Side-chain substitutions in a minibinder against a fungal peptidylprolyl isomerase

The surface that the binder covers on this peptidylprolyl isomerase from Aspergillaceae is formed by several strands, part of a helix and the surrounding loops. It combines aromatic and aliphatic side chains with charged residues and exposed backbone. The binder is a helical protein of 93 residues. All structures and binding effects described here are predicted by computation, and none is an experimental result.

Target sequence: MGVTKQTISPGNGTDFPNPGSMCAIDYTGALYDPSRADNHFMGKEFDSSRSRGPLEVNIGIGKVIKGWDQGVLQMSLGERAILTISSDSAYGQRGFAGLIPAHSDLVFDCHLVSIDGKSI

Starting binder sequence: DKELEELAREVRERLRAKGEFTEEEIELTAEGLVAAVKAQKKKDEEAFERAMEKLLEKYGKVSKERLVKALEAVSEIYGMPPFIIFYFIKKLQ

Co-folded model of the target and the binder:
Amino acid sequence: MGVTKQTISPGNGTDFPNPGSMCAIDYTGALYDPSRADNHFMGKEFDSSRSRGPLEVNIGIGKVIKGWDQGVLQMSLGERAILTISSDSAYGQRGFAGLIPAHSDLVFDCHLVSIDGKSI
Amino acid sequence: DKELEELAREVRERLRAKGEFTEEEIELTAEGLVAAVKAQKKKDEEAFERAMEKLLEKYGKVSKERLVKALEAVSEIYGMPPFIIFYFIKKLQ
């Protein structure tokens, strides 16, 4: 499995996204750093929704990296979780020029704020 | 800046290969992605918005809907474009 989910704060345990659901997600994304066990192995941050508000995106249909599609589908409404995503479920050997180096494992701190307009 | 030139070149080639997009649509998308990467590296959202405003004026015949479609095609290739660009598109409407 190319993504591991560690729940930090549980969601409602009943409402889960389906493939294609429009989810609103607050996130911080960082490169994986094995020396940062003190911070969920989050190394250099490359993006965050903090200044912009939750990202609204369809989940489960290939509009985001595989690790998000797989990881967010396993989150219930209101859940905050750490997604640790291997490079083969992220940007792979190519990376994304200028932002994500080749072969980068990623760590995302995600909060599932709404599913198809429904929030807690 | 060689990584950003490579990104732009590859995006153009891959979008051109799909056969669904005009050259203006391809150019706007490639230049927008470069602007988004620069802005995320500098943590400067205002610089991105200024750059995109100029690009939308330059490529004024490209609709919002066509840009979204091109970015979806980019997502199919790369998995996930820089998220700052999706925030901007939402603000256009």

Each trial makes one substitution in the binder and compares the variant with the reference, the best design up to that point. The starting design is the first reference.

Trial 1 makes the substitution E3Q in helix 1, where the glutamate only grazes target A97 and G98. The effect is computed to be neutral, and the reference is kept. The glutamine lies more closely against the same residues, which suggests that neither this extra contact nor the lost negative charge matters much.

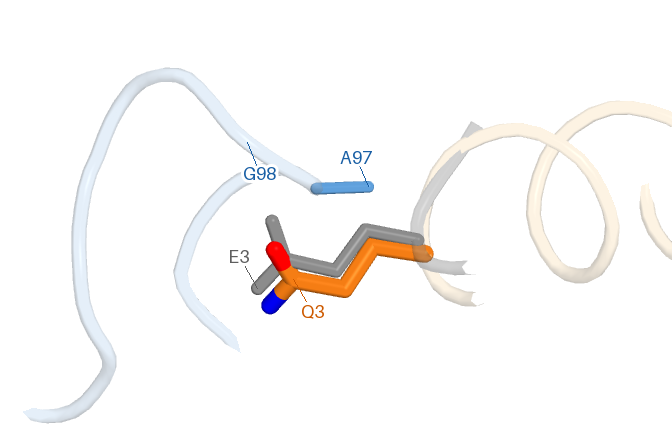
E3Q beside target A97 and G98, with the old side chain in gray, the new one in orange and target residues in blue. In every panel, a dashed line is a polar contact in that particular model; the discussion ignores those that don't recur across predictions.

Trial 2 tests I84E in helix 5, replacing an isoleucine that rests against target R52. This is computed to be strongly unfavorable. The variant cannot be placed reliably on the target, so its contacts are unknown. Although glutamate could in principle pair with arginine, the position may need a nonpolar group against the hydrocarbon stem of that side chain.

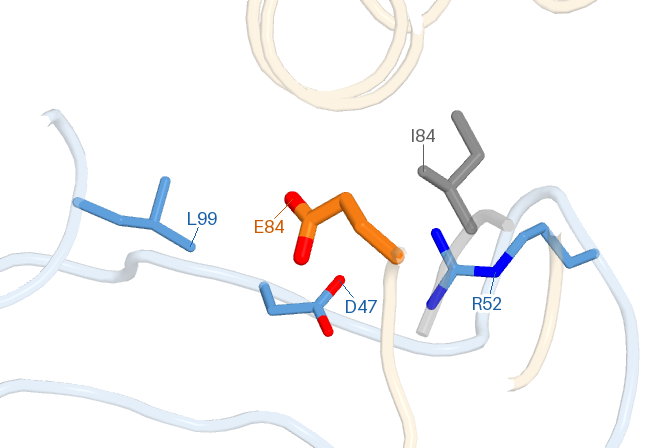
I84E with target D47, R52 and L99.

Trial 3 returns to the glutamate that brushes target A97 and G98, this time with E3R. The computed effect is unfavorable by a wide margin, and no dependable binding mode emerges. The original contacts do not explain this. Since glutamine is tolerated, the difficulty may be the added length or positive charge near a target loop that already carries R94.

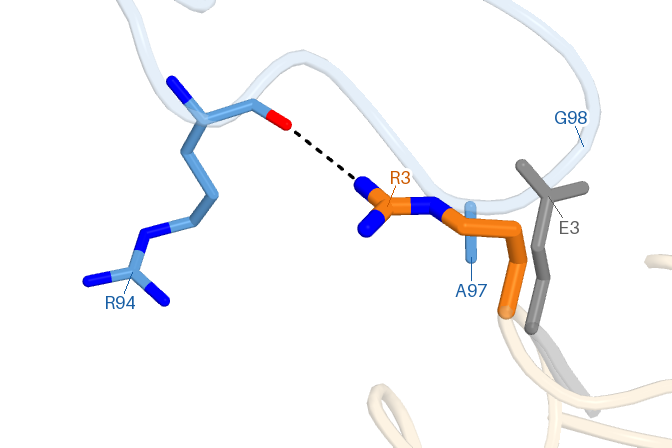
E3R with target R94, A97 and G98.

In trial 4, Y87R replaces a helix 5 tyrosine that lies along target R52, G53, P54 and L55 and hydrogen bonds to the backbone of G53 and L55. The substitution is computed to be unfavorable. The arginine retains contact only with target R52, bringing like charges together. Loss of the ring's packing and the backbone bonds probably accounts for the decline, perhaps with some repulsion.

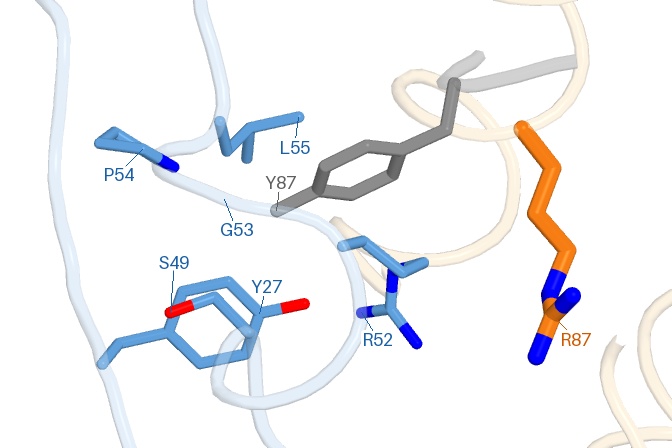
Y87R with target Y27, S49, R52, G53, P54 and L55.

Trial 5 introduces V37G in helix 2, where the valine sits against target F96 and G98. A large unfavorable effect is computed, and the position of the binder becomes uncertain. Glycine offers no side chain to cover the phenylalanine and tends to destabilize helices, so both the interface and the binder's fold could suffer.

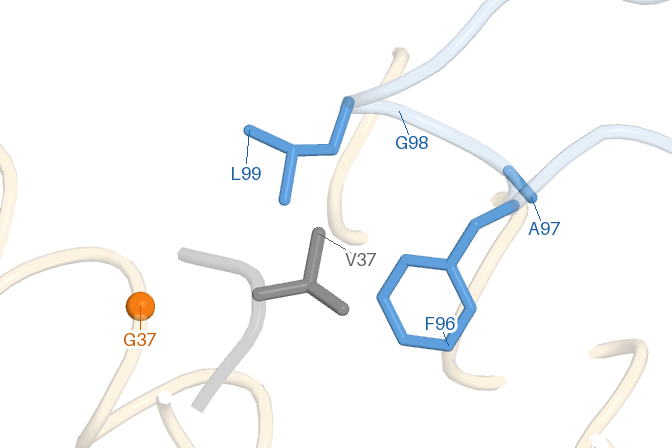
V37G with target F96, A97, G98 and L99.

Trial 6 examines F83L in helix 5. The phenylalanine occupies a hydrophobic pocket lined by target Y27, L55 and W68. The change is computed to be unfavorable. Leucine still meets target Y27 and L55 and adds contact with D47, including a backbone hydrogen bond, but no longer reaches W68. The binder shifts, separating its V37 from target F96, its Q40 from the F46 backbone and its E45 from R52. A close fit in this pocket seems to help align the wider interface.

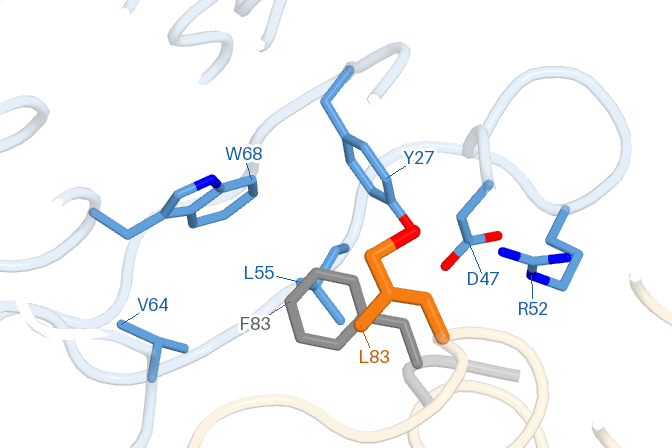
F83L with target Y27, D47, R52, L55, V64 and W68.

Trial 7 makes P82K in the loop before helix 5, where the proline touches target F96. This substitution is computed to be highly unfavorable, and the model settles on no trustworthy complex. Proline probably both stiffens the loop and supplies a compact nonpolar surface, roles for which a flexible, charged lysine is poorly suited.

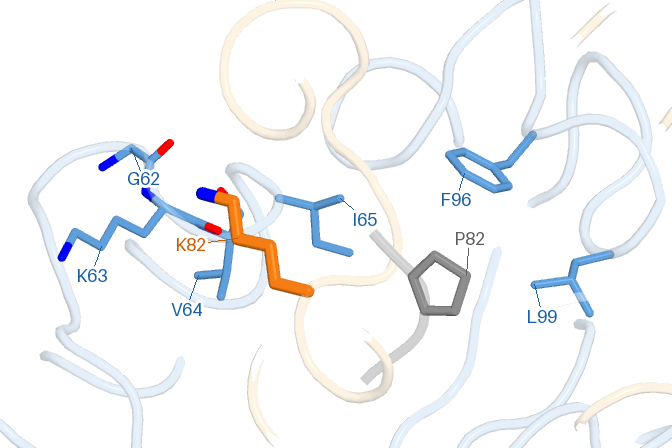
P82K, superimposed on the reference pose, with target G62, K63, V64, I65, F96 and L99.

In trial 8, Q40Y replaces a helix 2 glutamine that hydrogen bonds to the backbone of target F46 and leans on L99. The computed outcome is unfavorable. Tyrosine makes only glancing contact with target D47, R52 and L99, and binder E45 loses its packing against R52. The rigid ring apparently cannot reproduce the bond made by the slender amide.

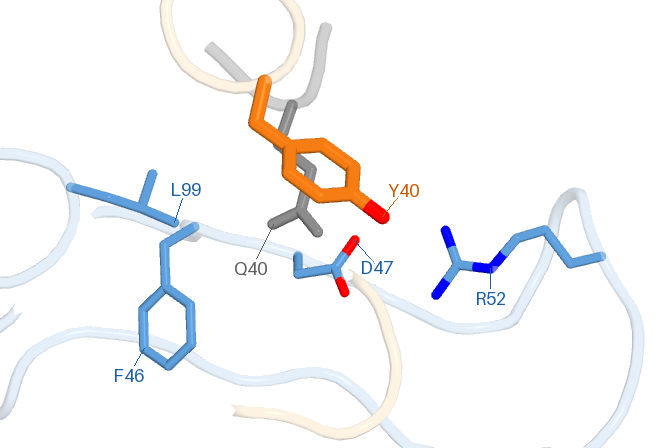
Q40Y with target F46, D47, R52 and L99.

Trial 9 tests F83W, enlarging the ring that sits among target Y27, L55 and W68. It is computed to be unfavorable. Tryptophan only skims target Y27 and D47, and a new hydrogen bond from binder E3 to the target G98 backbone does not compensate. Together with the leucine variant, this suggests that the pocket selects for the size and shape of phenylalanine as well as for hydrophobicity.

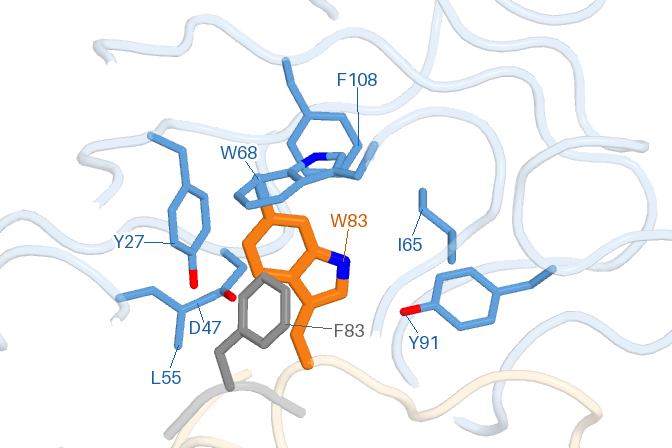
F83W with target Y27, D47, L55, I65, W68, Y91 and F108.

Trial 10 makes K90L in helix 5, where the lysine forms a salt bridge with target E56. The effect is computed to be strongly unfavorable. Leucine finds no lasting contact with the target. Being shorter and uncharged, it cannot pair with the glutamate, and the missing salt bridge is the likely cause.

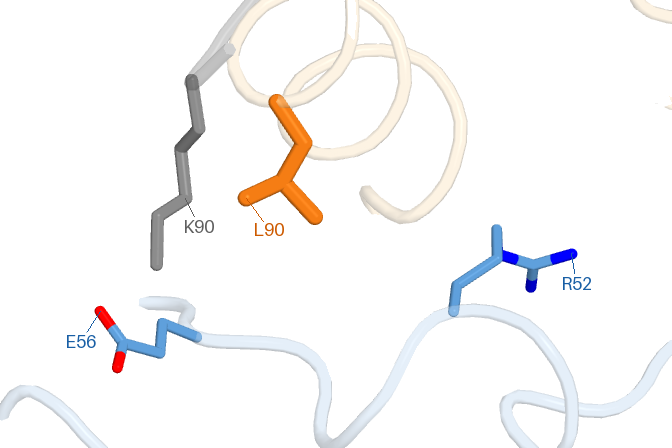
K90L with target R52 and E56.

Trial 11, K90Y, replaces the same partner of target E56 with an aromatic residue. Here the computation gives a large unfavorable change, with no credible placement of the binder. Tyrosine can donate a hydrogen bond but carries no positive charge, so both variants at this position point to a need for the ion pair.

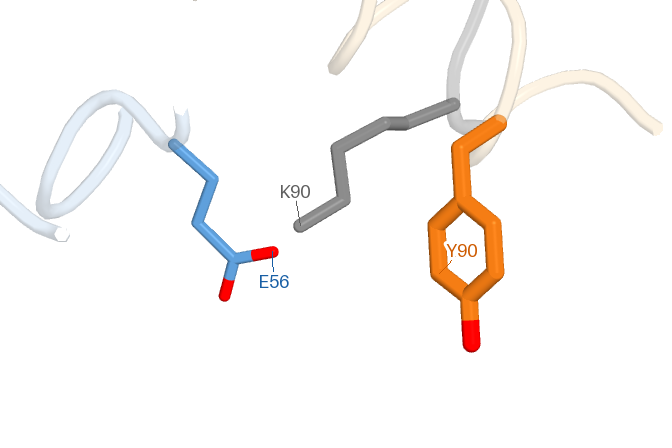
K90Y, superimposed on the reference pose, with target E56.

Trial 12 introduces E10K in helix 1, at a glutamate that forms a salt bridge with target R94. The reversal is computed to be very unfavorable, and the bound arrangement is left undetermined. Binder R14 already lies close to that arginine, so lysine would presumably exchange an attraction for a cluster of positive charges.

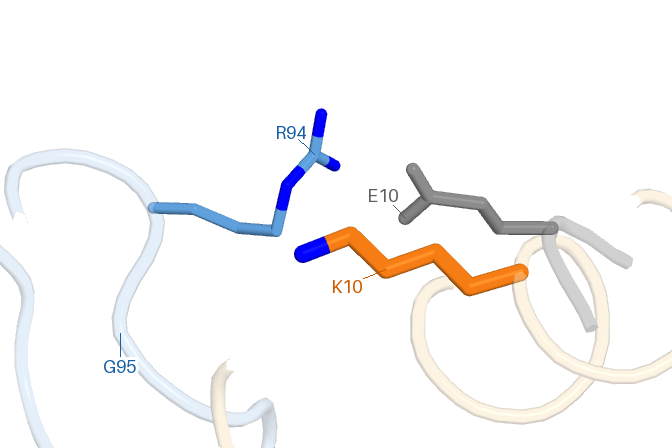
E10K, superimposed on the reference pose, with target R94 and G95.

In trial 13, M80S alters the loop between helices 4 and 5, where the methionine contacts target V64, I65 and Y91. The substitution is computed to be strongly favorable, and the variant becomes the reference. Serine keeps the contacts with target V64 and Y91 while giving up I65. Elsewhere, binder S75 gains a hydrogen bond to the target K63 backbone, and binder F86 now meets target V64. The smaller side chain may let the flanking helices settle closer to the target, so that the benefit comes through its neighbors.

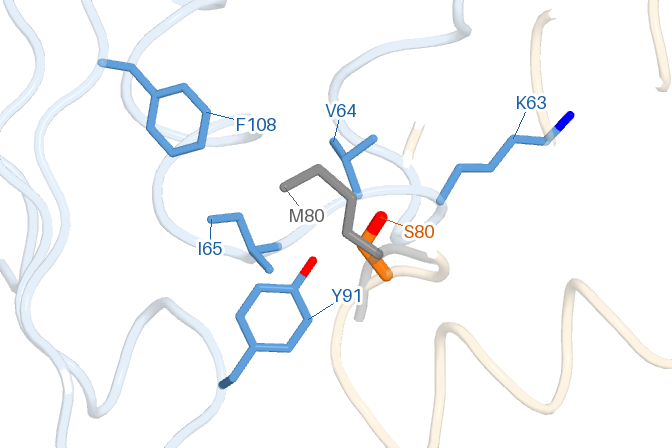
M80S with target K63, V64, I65, Y91 and F108.

Trial 14 adds E72D in helix 4 to the M80S design. The glutamate makes only marginal contact with target K63. This change is computed to be favorable and is carried into a new reference. Aspartate lies against that lysine and forms a salt bridge with it. Because the charge is unchanged, the gain probably reflects better placement of the carboxylate by the shorter side chain.

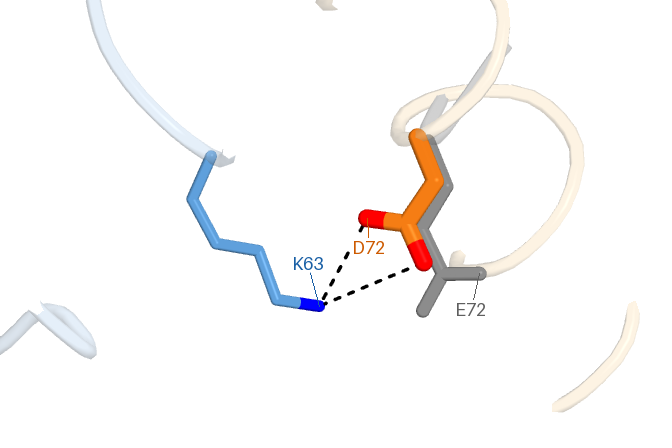
E72D with target K63.

Trial 15 tests E45N in helix 3. In the current reference, the glutamate hydrogen bonds to target S51 and lies against R52, with which it forms a salt bridge. The computed effect is unfavorable, so glutamate stays. Asparagine hydrogen bonds to both target residues and still touches R52, while binder Q40 gains a hydrogen bond to target D47. These neutral bonds appear not to make up for the lost charge pairing.

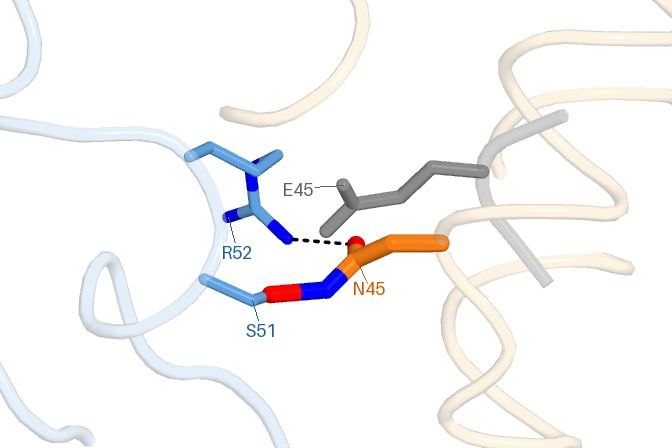
E45N with target S51 and R52.

Trial 16 makes Y87Q, at the tyrosine that spans target R52 through L55 and bonds to the backbone of G53 and L55. It is computed to be markedly unfavorable and is not retained. Glutamine touches only target R52. Binder Q40 gains a hydrogen bond to target D47, but binder S75 loses its packing and backbone bond with target K63, and binder G79 loses a backbone-to-backbone bond with target I65. As both neutral glutamine and charged arginine fare poorly, the missing tyrosine contacts are a likelier common cause than repulsion.

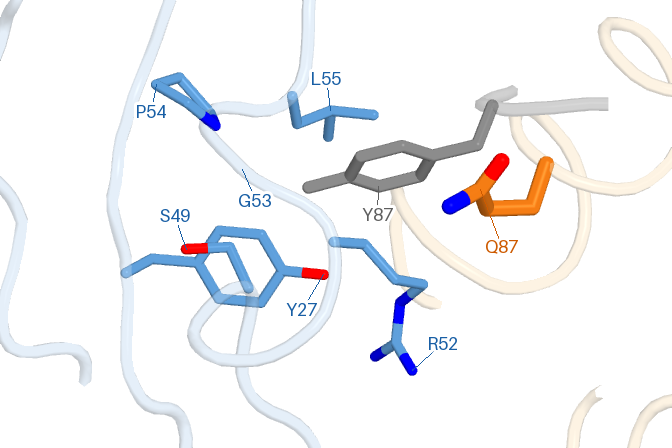
Y87Q with target Y27, S49, R52, G53, P54 and L55.

The best design overall is M80S/E72D. It is computed to be far more favorable than the starting design, and its interface is predicted with confidence.

Final binder sequence: DKELEELAREVRERLRAKGEFTEEEIELTAEGLVAAVKAQKKKDEEAFERAMEKLLEKYGKVSKERLVKALDAVSEIYGSPPFIIFYFIKKLQ

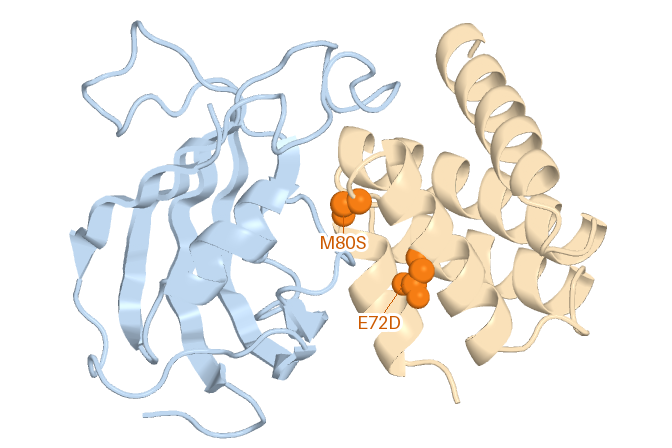
The final complex, with the target in pale blue, the binder in pale orange and the substituted side chains, D72 and S80, as orange spheres.

The predictions favor a binder that fits the nonpolar parts of this target closely. Binder position 83 calls for phenylalanine in the pocket of target Y27, L55, V64 and W68, and position 87 for tyrosine along the backbone from G53 to L55. Compact nonpolar residues, binder V37 and P82, cover target F96, and binder I84 lies against target R52. Glutamine suits position 40, where it reaches the target F46 backbone. At position 80, serine is preferred to the bulkier methionine, apparently because it lets neighboring residues engage target K63 and V64.

Around these contacts, the predictions favor complementary charges: binder E10 with target R94, binder E45 with target R52, binder D72 with target K63, and binder K90 with target E56. They disfavor neutralizing positions 45 and 90, placing positive charge at 3, 10 or 82, and putting glutamate at 84. They also weigh against glycine at 37, tyrosine at 40, a smaller or larger residue at 83, and loss of the tyrosine at 87.